Editing a minibinder against a bacterial toxin

The target was a bacterial toxin, or possibly one domain of it: MPRITRRPLAEADILEVWDYIADDSIDAADRWVDRPDEQLRLLAAQPMMGRARDELAPGVRSFPFGRYVVFYAPLDDGIDVIRVLHGARDVHAVFEPGQ

The starting minibinder was: MEEIKRRIEALKEELKKVSPNSKEAQKLIYLAENKGYPAMSVFMQVYKVIANDSKEAKEVVKQIFYLLFELQYLQRLAAERELALNQ

Folding the sequences together gives this model.
């Protein structure tokens, strides 16, 4: 099974999405989070499938996921999810270049 | 890690003040802190316990879980470093 890990900000992003959906339906929020996500599993099995986004940070790739975009770094055995942001967000404002 | 743990304990004391369900919520939080249960899975259970509590209580819980995400990430990095050193 390909490995999927998540950075703390990605976990916080997922929490905020869950919370947003849960205002309408807790069951829908759980389905969004708990169900096996075939696209994430496919992405983890093929980590180079996403679009290269080196302009945001070295080694970052992106992949659309419904209304959201998953930002991740490839691993030898899967992916490391960096952020999960709504597709309308200005991603340059979110990815502050580090030194 | 100890600073993160201290901040979590402070937020647990705040939760007691704002949530009548704090005791049950904290039993679940213990699992994420100490038993390796994924923090996001535990959050979803805690949210159900406090579903009828104030907005303030829900915000305090969210702040606890932001710190638990950091804690579990650091714990994972430490475990991975230990494996690399044992090669």
């Amino acid at each position: 099974m390909p490995r999927i890990t998540r950075r703390p900000l990605a976990e916080a992003d997922i929490l905020e999405v869950w919370d947003y959906i849960a205002d309408d339906s807790i069951d829908a929020a759980d389905r969004w989070v708990d169900r096996p996500d075939e696209q994430l599993r496919l992405l983890a099995a093929q980590p180079m499938m996403g679009r290269a986004r080196d302009e945001l940070a070295p080694g970052v790739r992106s992949f659309p996921f419904g209304r959201y975009v998953v930002f991740y770094a490839p691993l030898d055995d899967g992916i490391d999810v960096i952020r999960v942001l709504h597709g309308a967000r200005d991603v340059h404002a979110v990815f502050e270049p580090g030194q | 890690m100890e600073e993160i743990k201290r901040r979590i304990e402070a937020l647990k004391e705040e939760l007691k003040k704002v949530s009548p369900n704090s005791k049950e919520a904290q039993k679940l939080i213990y699992l994420a802190e100490n038993k390796g249960y994924p923090a996001m899975s535990v959050f979803m259970q805690v949210y159900k316990v406090i579903a009828n509590d104030s907005k303030e209580a829900k915000e305090v819980v969210k702040q606890i879980f932001y710190l638990l995400f950091e804690l579990q990430y650091l714990q994972r990095l430490a475990a991975e470093r230990e494996l690399a050193l044992n090669q």

All structures and binding effects described here came from computation rather than measurement.

Round 1 tested F43→I in helix 3 of the binder, where the phenylalanine rested against the target's L15 and W18. The edit was predicted to weaken binding severely. The variant could not be placed on the target with confidence, so its contacts were unknown. Isoleucine is hydrophobic too, but it is smaller and branches near the backbone, and it probably could not cover the same surface as a flat ring.

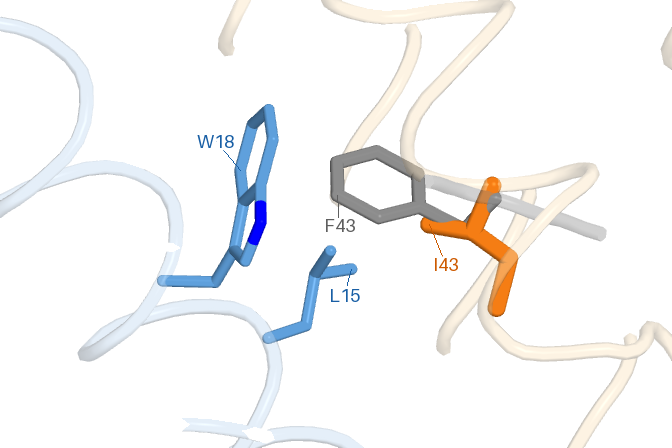
The binder's F43→I edit beside target L15 and W18, with the old side chain in gray, the new one in orange and target residues in blue. Throughout, dashed lines are the polar contacts of just the one model drawn; the text counts only contacts that most of the models share.

Round 2 made the same substitution in helix 4, F69→I. This binder ring lay across P8, E11, A12 and L15 on a target helix. According to the structural model, the edit greatly decreased binding, and no reliable complex emerged. A small side chain such as the target's A12 leaves room on a helix surface, and filling that room likely took the breadth of phenylalanine.

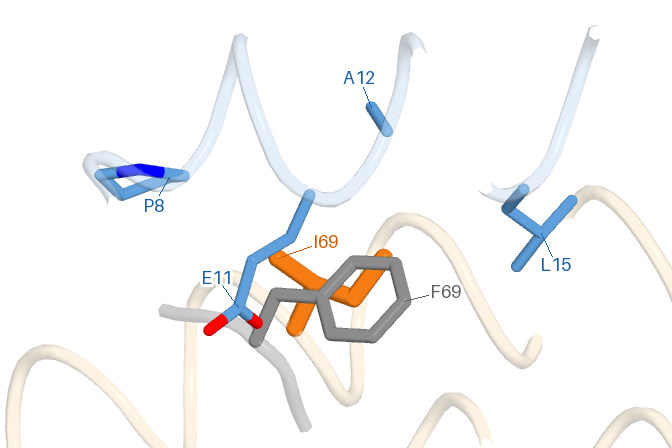
The binder's F69→I edit with target P8, E11, A12 and L15.

Round 3 tried K62→I, also in helix 4. The binder's lysine packed against target L15 and formed salt bridges with target E16 and D19. The change was predicted to hurt binding badly and left the binding mode uncertain. Lysine offers both a hydrocarbon stem and a charged tip. Isoleucine keeps only the hydrophobic character, which presumably left the target's acidic groups without a partner.

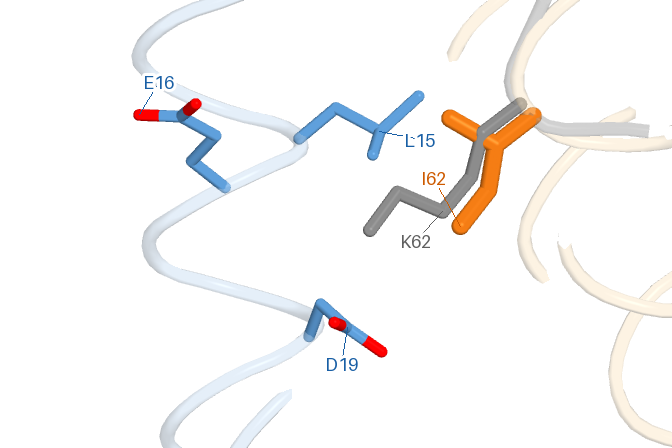
The binder's K62→I edit with target L15, E16 and D19.

Round 4 combined M40→L/F65→Y/E70→Q. The binder's M40, in helix 3, nestled against target I14, L15, W18 and V33. In helix 4, F65 grazed target L15 and E70 leaned on target P8. The expected effect on affinity was strongly detrimental, with no dependable placement of the binder. Each substitution looked conservative, but this round alone could not show which was responsible.

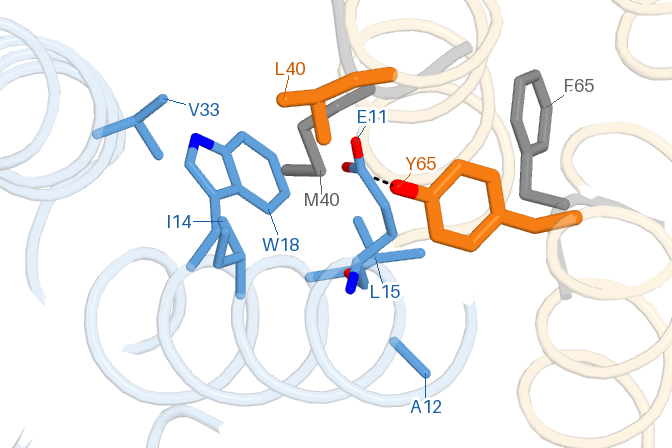
The binder's M40→L/F65→Y edits with target E11, A12, I14, L15, W18 and V33.

Round 5 removed a hydroxyl group with Y73→F. This tyrosine in the binder's helix 4 packed against the target's loop residue R7 and the adjoining P8. The edit weakened predicted binding. Phenylalanine touched the same residues, so the contacts did not explain the loss. The hydroxyl may have suited the polar surroundings of the target's arginine, although no hydrogen bond was identified.

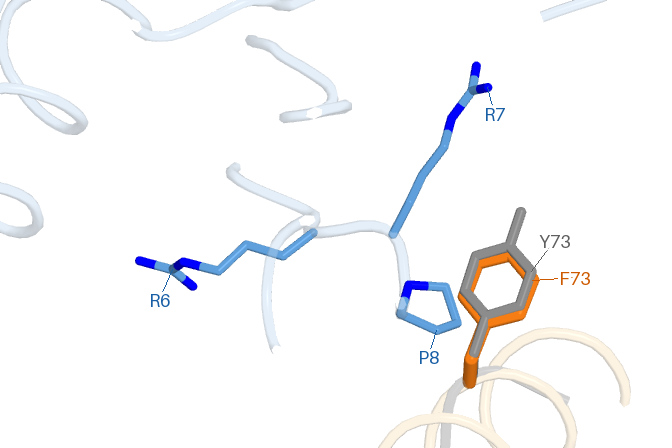
The binder's Y73→F edit with target R6, R7 and P8.

Round 6 took F65→Y by itself, adding a hydroxyl to the binder ring that only brushed target L15. According to the structural model, this decreased binding sharply, and no trustworthy arrangement of the two proteins was found. The edit could therefore have accounted for round 4 unaided, leaving its companions there unjudged. So light a contact did not explain the sensitivity; perhaps the hydroxyl disturbed packing within the binder.

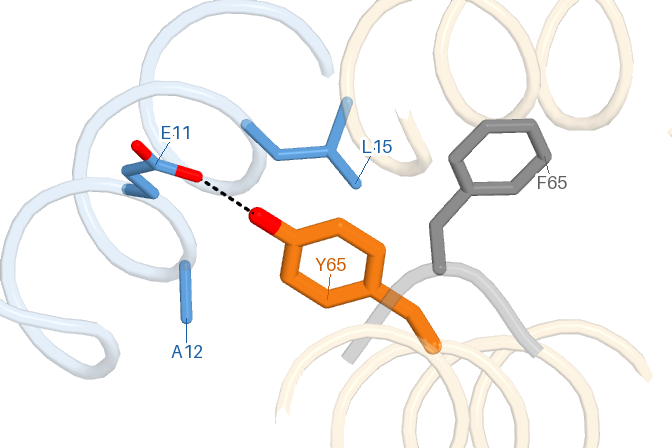
The binder's F65→Y edit with target E11, A12 and L15.

Round 7 tested M40→K/Y66→V/F69→N. The binder's M40 sat in the target's hydrophobic patch around W18, and F69 covered the helix face from P8 to L15. Its Y66, in helix 4, packed on target A12 and L15 and hydrogen-bonded to target E16. The change was predicted to hurt binding heavily, and the complex could not be modelled reliably. Putting a charge against nonpolar residues and removing aromatic rings were both plausible causes.

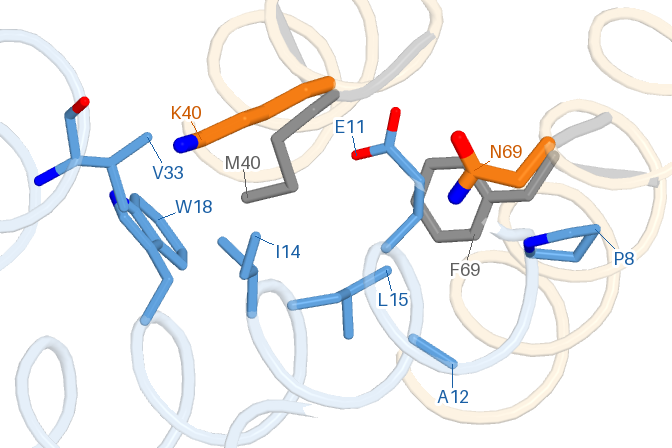
The binder's M40→K/F69→N edits, laid onto the earlier design's pose, with target P8, E11, A12, I14, L15, W18 and V33.

Round 8 altered helix 4 with K62→E/F65→I/Y66→K. All of these binder residues touched target L15, F65 only lightly. K62 also paired with target E16 and D19, while Y66 met target A12 and E16. The expected effect on affinity was severely detrimental, and the binder's position was left unresolved. A glutamate at 62 would probably repel the target's acids, but its share could not be separated from the loss of the rings.

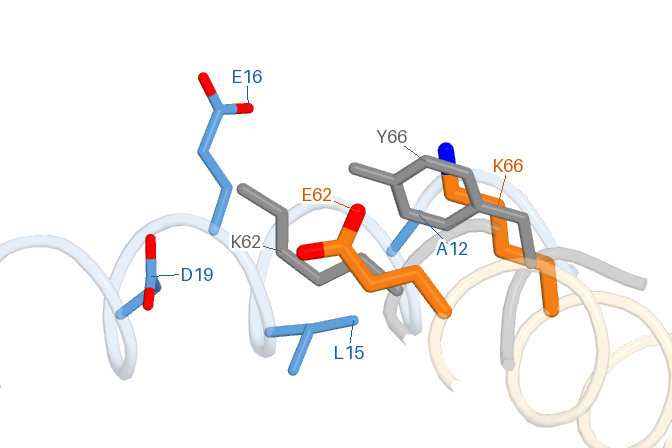
The binder's K62→E/Y66→K edits with target A12, L15, E16 and D19.

Round 9 tried F43→V/M44→H/Y73→M. In the binder's helix 3, F43 contacted target L15 and W18, and M44 contacted target W18 and V33, while Y73 lay against target R7 and P8. The combination was predicted to weaken binding greatly and gave no convincing complex. Shrinking F43 echoed round 1 and may have been enough, so little could be concluded about the other edits.

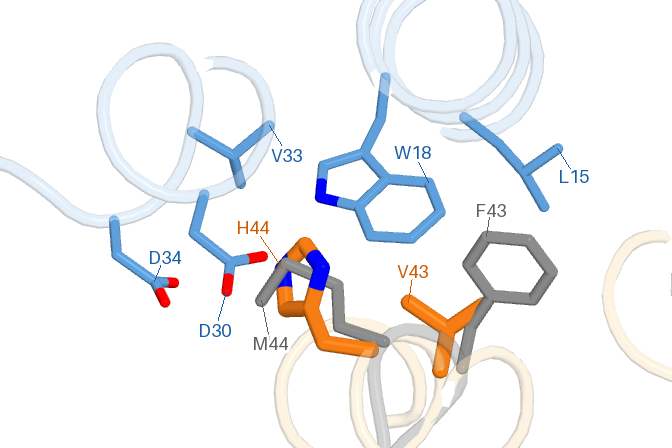
The binder's M44→H/F43→V edits, laid onto the earlier design's pose, with target L15, W18, D30, V33 and D34.

Round 10 tested M44→R, replacing the binder methionine that lay against target W18 and V33. According to the structural model, the edit increased binding. Arginine still packed on W18 and now formed salt bridges with target D30 and D34, although neither it nor the binder's M40 touched V33 any longer. The position bordered both hydrophobic and acidic surface, and a long stem with a charged tip apparently served both. This variant replaced the starting design as the reference.

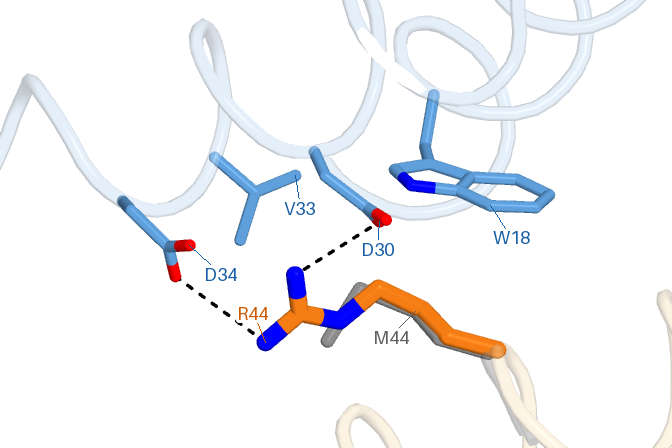
The binder's M44→R edit with target W18, D30, V33 and D34.

Round 11 made K35→L in a binder loop, where the lysine had no lasting contact with the target. The change was predicted to be roughly neutral for binding. Leucine made no stable contact either, so the added hydrophobicity probably had nothing on the target to act upon. The edit was not kept.

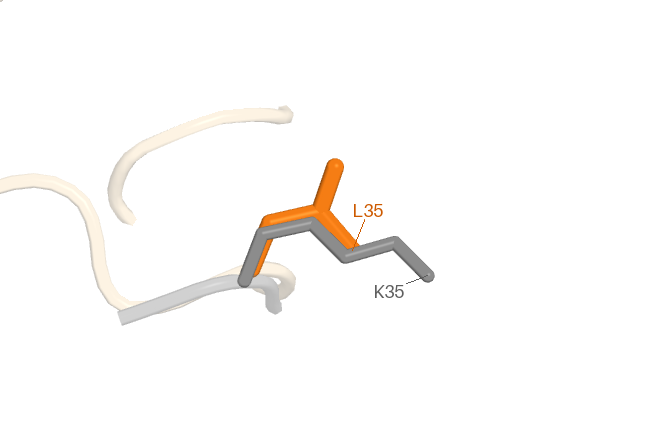
The binder's K35→L edit, with no target residue near enough to draw.

Round 12 reversed a charge in helix 4 with E56→R. The binder's glutamate did not consistently touch the target. Essentially no effect on affinity was expected. Arginine also stayed clear of the target, suggesting that extra positive charge did little without an acidic partner in reach. The reference was unchanged.

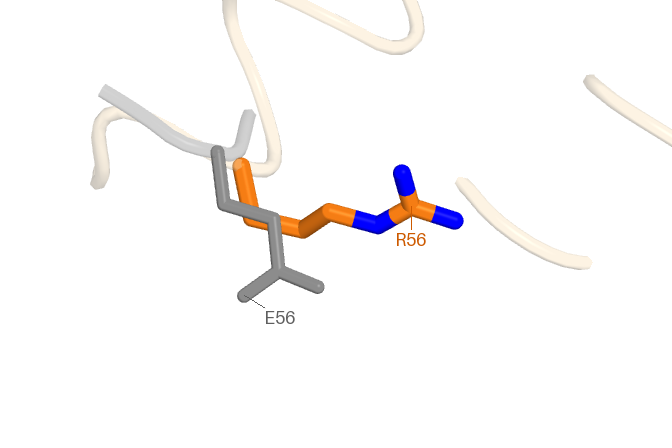
The binder's E56→R edit, with no target residue near enough to draw.

Round 13 tested R44→K. The reference's arginine packed on target W18 and paired with target D30 and D34. The edit weakened predicted binding. Lysine kept W18 and D30 but missed D34. Elsewhere, the binder's K48 lost its salt bridge to target D30, M40 lost target I14, and R76 came close to the similarly charged target R3. Arginine's longer reach and broad guanidinium group probably spanned the aspartates better than lysine's compact tip, so R44 stayed.

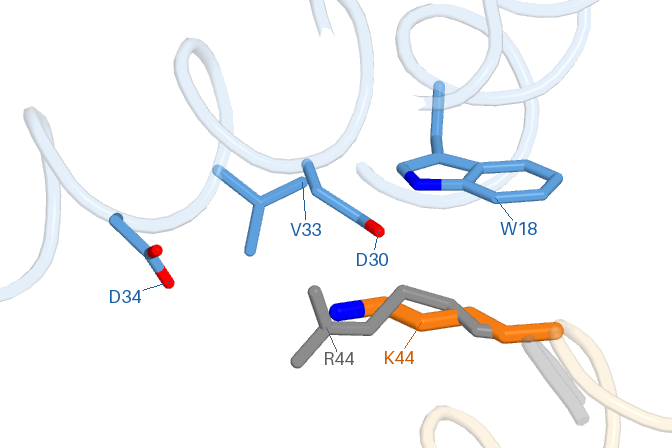
The binder's R44→K edit with target W18, D30, V33 and D34.

Round 14 combined K48→R/A51→K/L74→E. The binder's K48, in helix 3, formed a salt bridge with target D30, whereas A51 in a loop and L74 in helix 4 had no persistent target contacts. According to the structural model, the combination increased binding. R48 kept the salt bridge and also packed on target I26, K51 skimmed I26, and E74 made no regular contact. Better coverage of I26 was a plausible reason, though no edit was tested separately. All three were carried into the new reference.

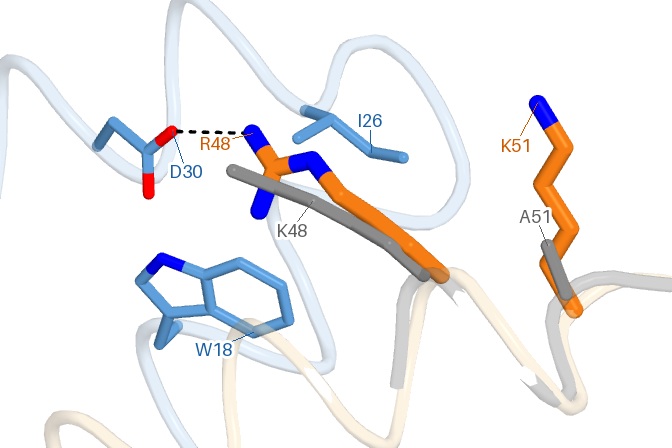
The binder's K48→R/A51→K edits with target W18, I26 and D30.

Round 15 tried E80→K in helix 4, where the binder's glutamate formed a salt bridge with R3 on a target strand. The change was predicted to be about neutral for binding. The bridge gave way to a close approach of like charges, which might have seemed costly. These flexible side chains at the edge of the interface were probably well screened by water. The reference retained E80.

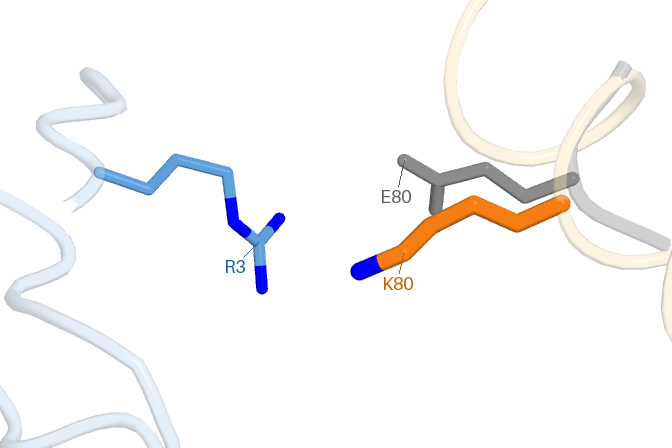
The binder's E80→K edit with target R3.

Round 16 tested K51→E/F65→H/F69→V. The binder's K51 and F65 lightly touched target I26 and L15, respectively, and F69 spread over target P8, E11, A12 and L15. The expected effect on affinity was strongly detrimental. E51 packed on I26 and H65 on L15, but V69 reached only P8 and E11. The binder's M40 traded target I14 for V33, and R48 gained a salt bridge to target D27, while Y47 lost target A22 and K62 lost its bridge to target E16. The smaller residue at 69 was a likely contributor, as in round 2, but the effects could not be disentangled.

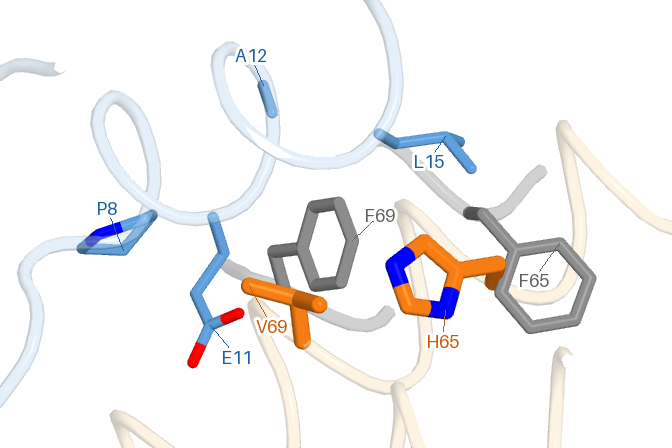
The binder's F69→V/F65→H edits with target P8, E11, A12 and L15.

Round 17 applied F65→Y to the current reference, where the binder's phenylalanine still made only glancing contact with target L15. The edit was predicted to weaken binding greatly, as it had in round 6. Tyrosine packed on L15, but the neighboring binder residue Y66 no longer did. Position 65 may have mattered through how it arranged its neighbors, though that small shift hardly explained the size of the loss.

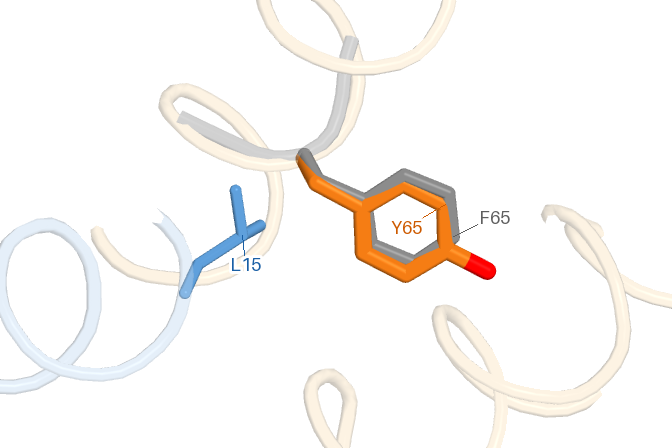
The binder's F65→Y edit with target L15.

Round 18 combined M40→R/E70→M/R76→M. The binder's M40 packed on target I14, L15 and W18, E70 on target P8, and R76, in helix 4, on target T5. According to the structural model, binding decreased sharply. The new methionines kept those P8 and T5 contacts, but R40 left the hydrophobic patch, pairing with target E11 and pressing against the positively charged target R6. The binder's Y66 gave up target L15 and its hydrogen bond to E16 while gaining P8 and L9, and Y73 picked up target R6. The charge at 40 may have shifted the interface, although it was not tested alone.

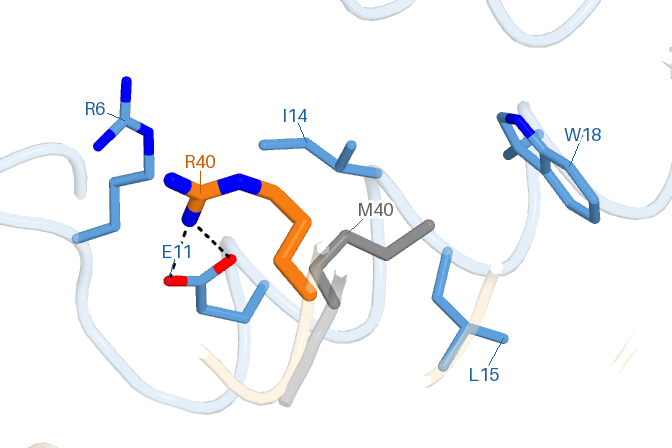
The binder's M40→R edit with target R6, E11, I14, L15 and W18.

The best design was the reference from round 14, carrying M44→R/K48→R/A51→K/L74→E. It had a confidently modelled interface and was predicted to bind far better than the starting design.

Its sequence was: MEEIKRRIEALKEELKKVSPNSKEAQKLIYLAENKGYPAMSVFRQVYRVIKNDSKEAKEVVKQIFYLLFELQYEQRLAAERELALNQ

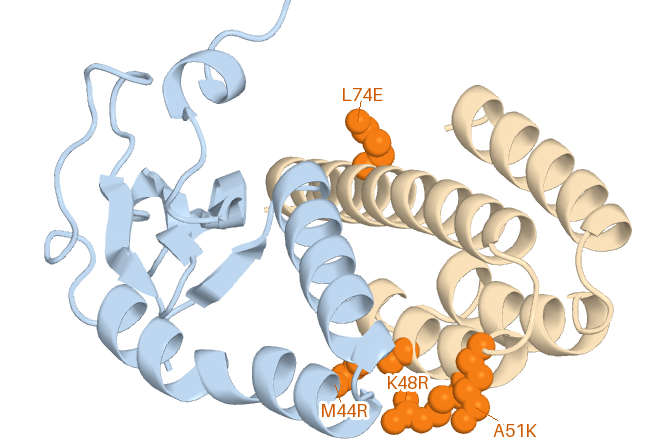
The whole final complex, with the target in pale blue, the binder in pale orange and side chains that differ from the start as orange spheres.

The predictions favored a binder that covered the target's helical face from P8 to W18 with large hydrophobic side chains. Binder F43 against target L15 and W18, and F69 across target P8, E11, A12 and L15, were best left as rings, since smaller branched residues fared poorly. Phenylalanine was also preferred at 65 despite its slight contact, and tyrosine at 73. Binder M40 and Y66 completed this surface, though they were only changed alongside other edits, and Y47 packed on target W18, A22 and I26 without being tested.

Around that core, the predictions favored long, positively charged side chains that could pack on a hydrophobic residue and also reach an acid. Binder K62 did this with target L15, E16 and D19, and R44 with target W18, D30 and D34, where arginine outperformed both methionine and lysine. R48 did likewise with target I26 and D30, though its benefit was not isolated. Edits at binder positions 35, 56 and 80 made little predicted difference. The changes to avoid were shrinking the central rings, adding a hydroxyl at 65, removing the positive charge at 62 and, more tentatively, putting a charge into the hydrophobic patch at 40.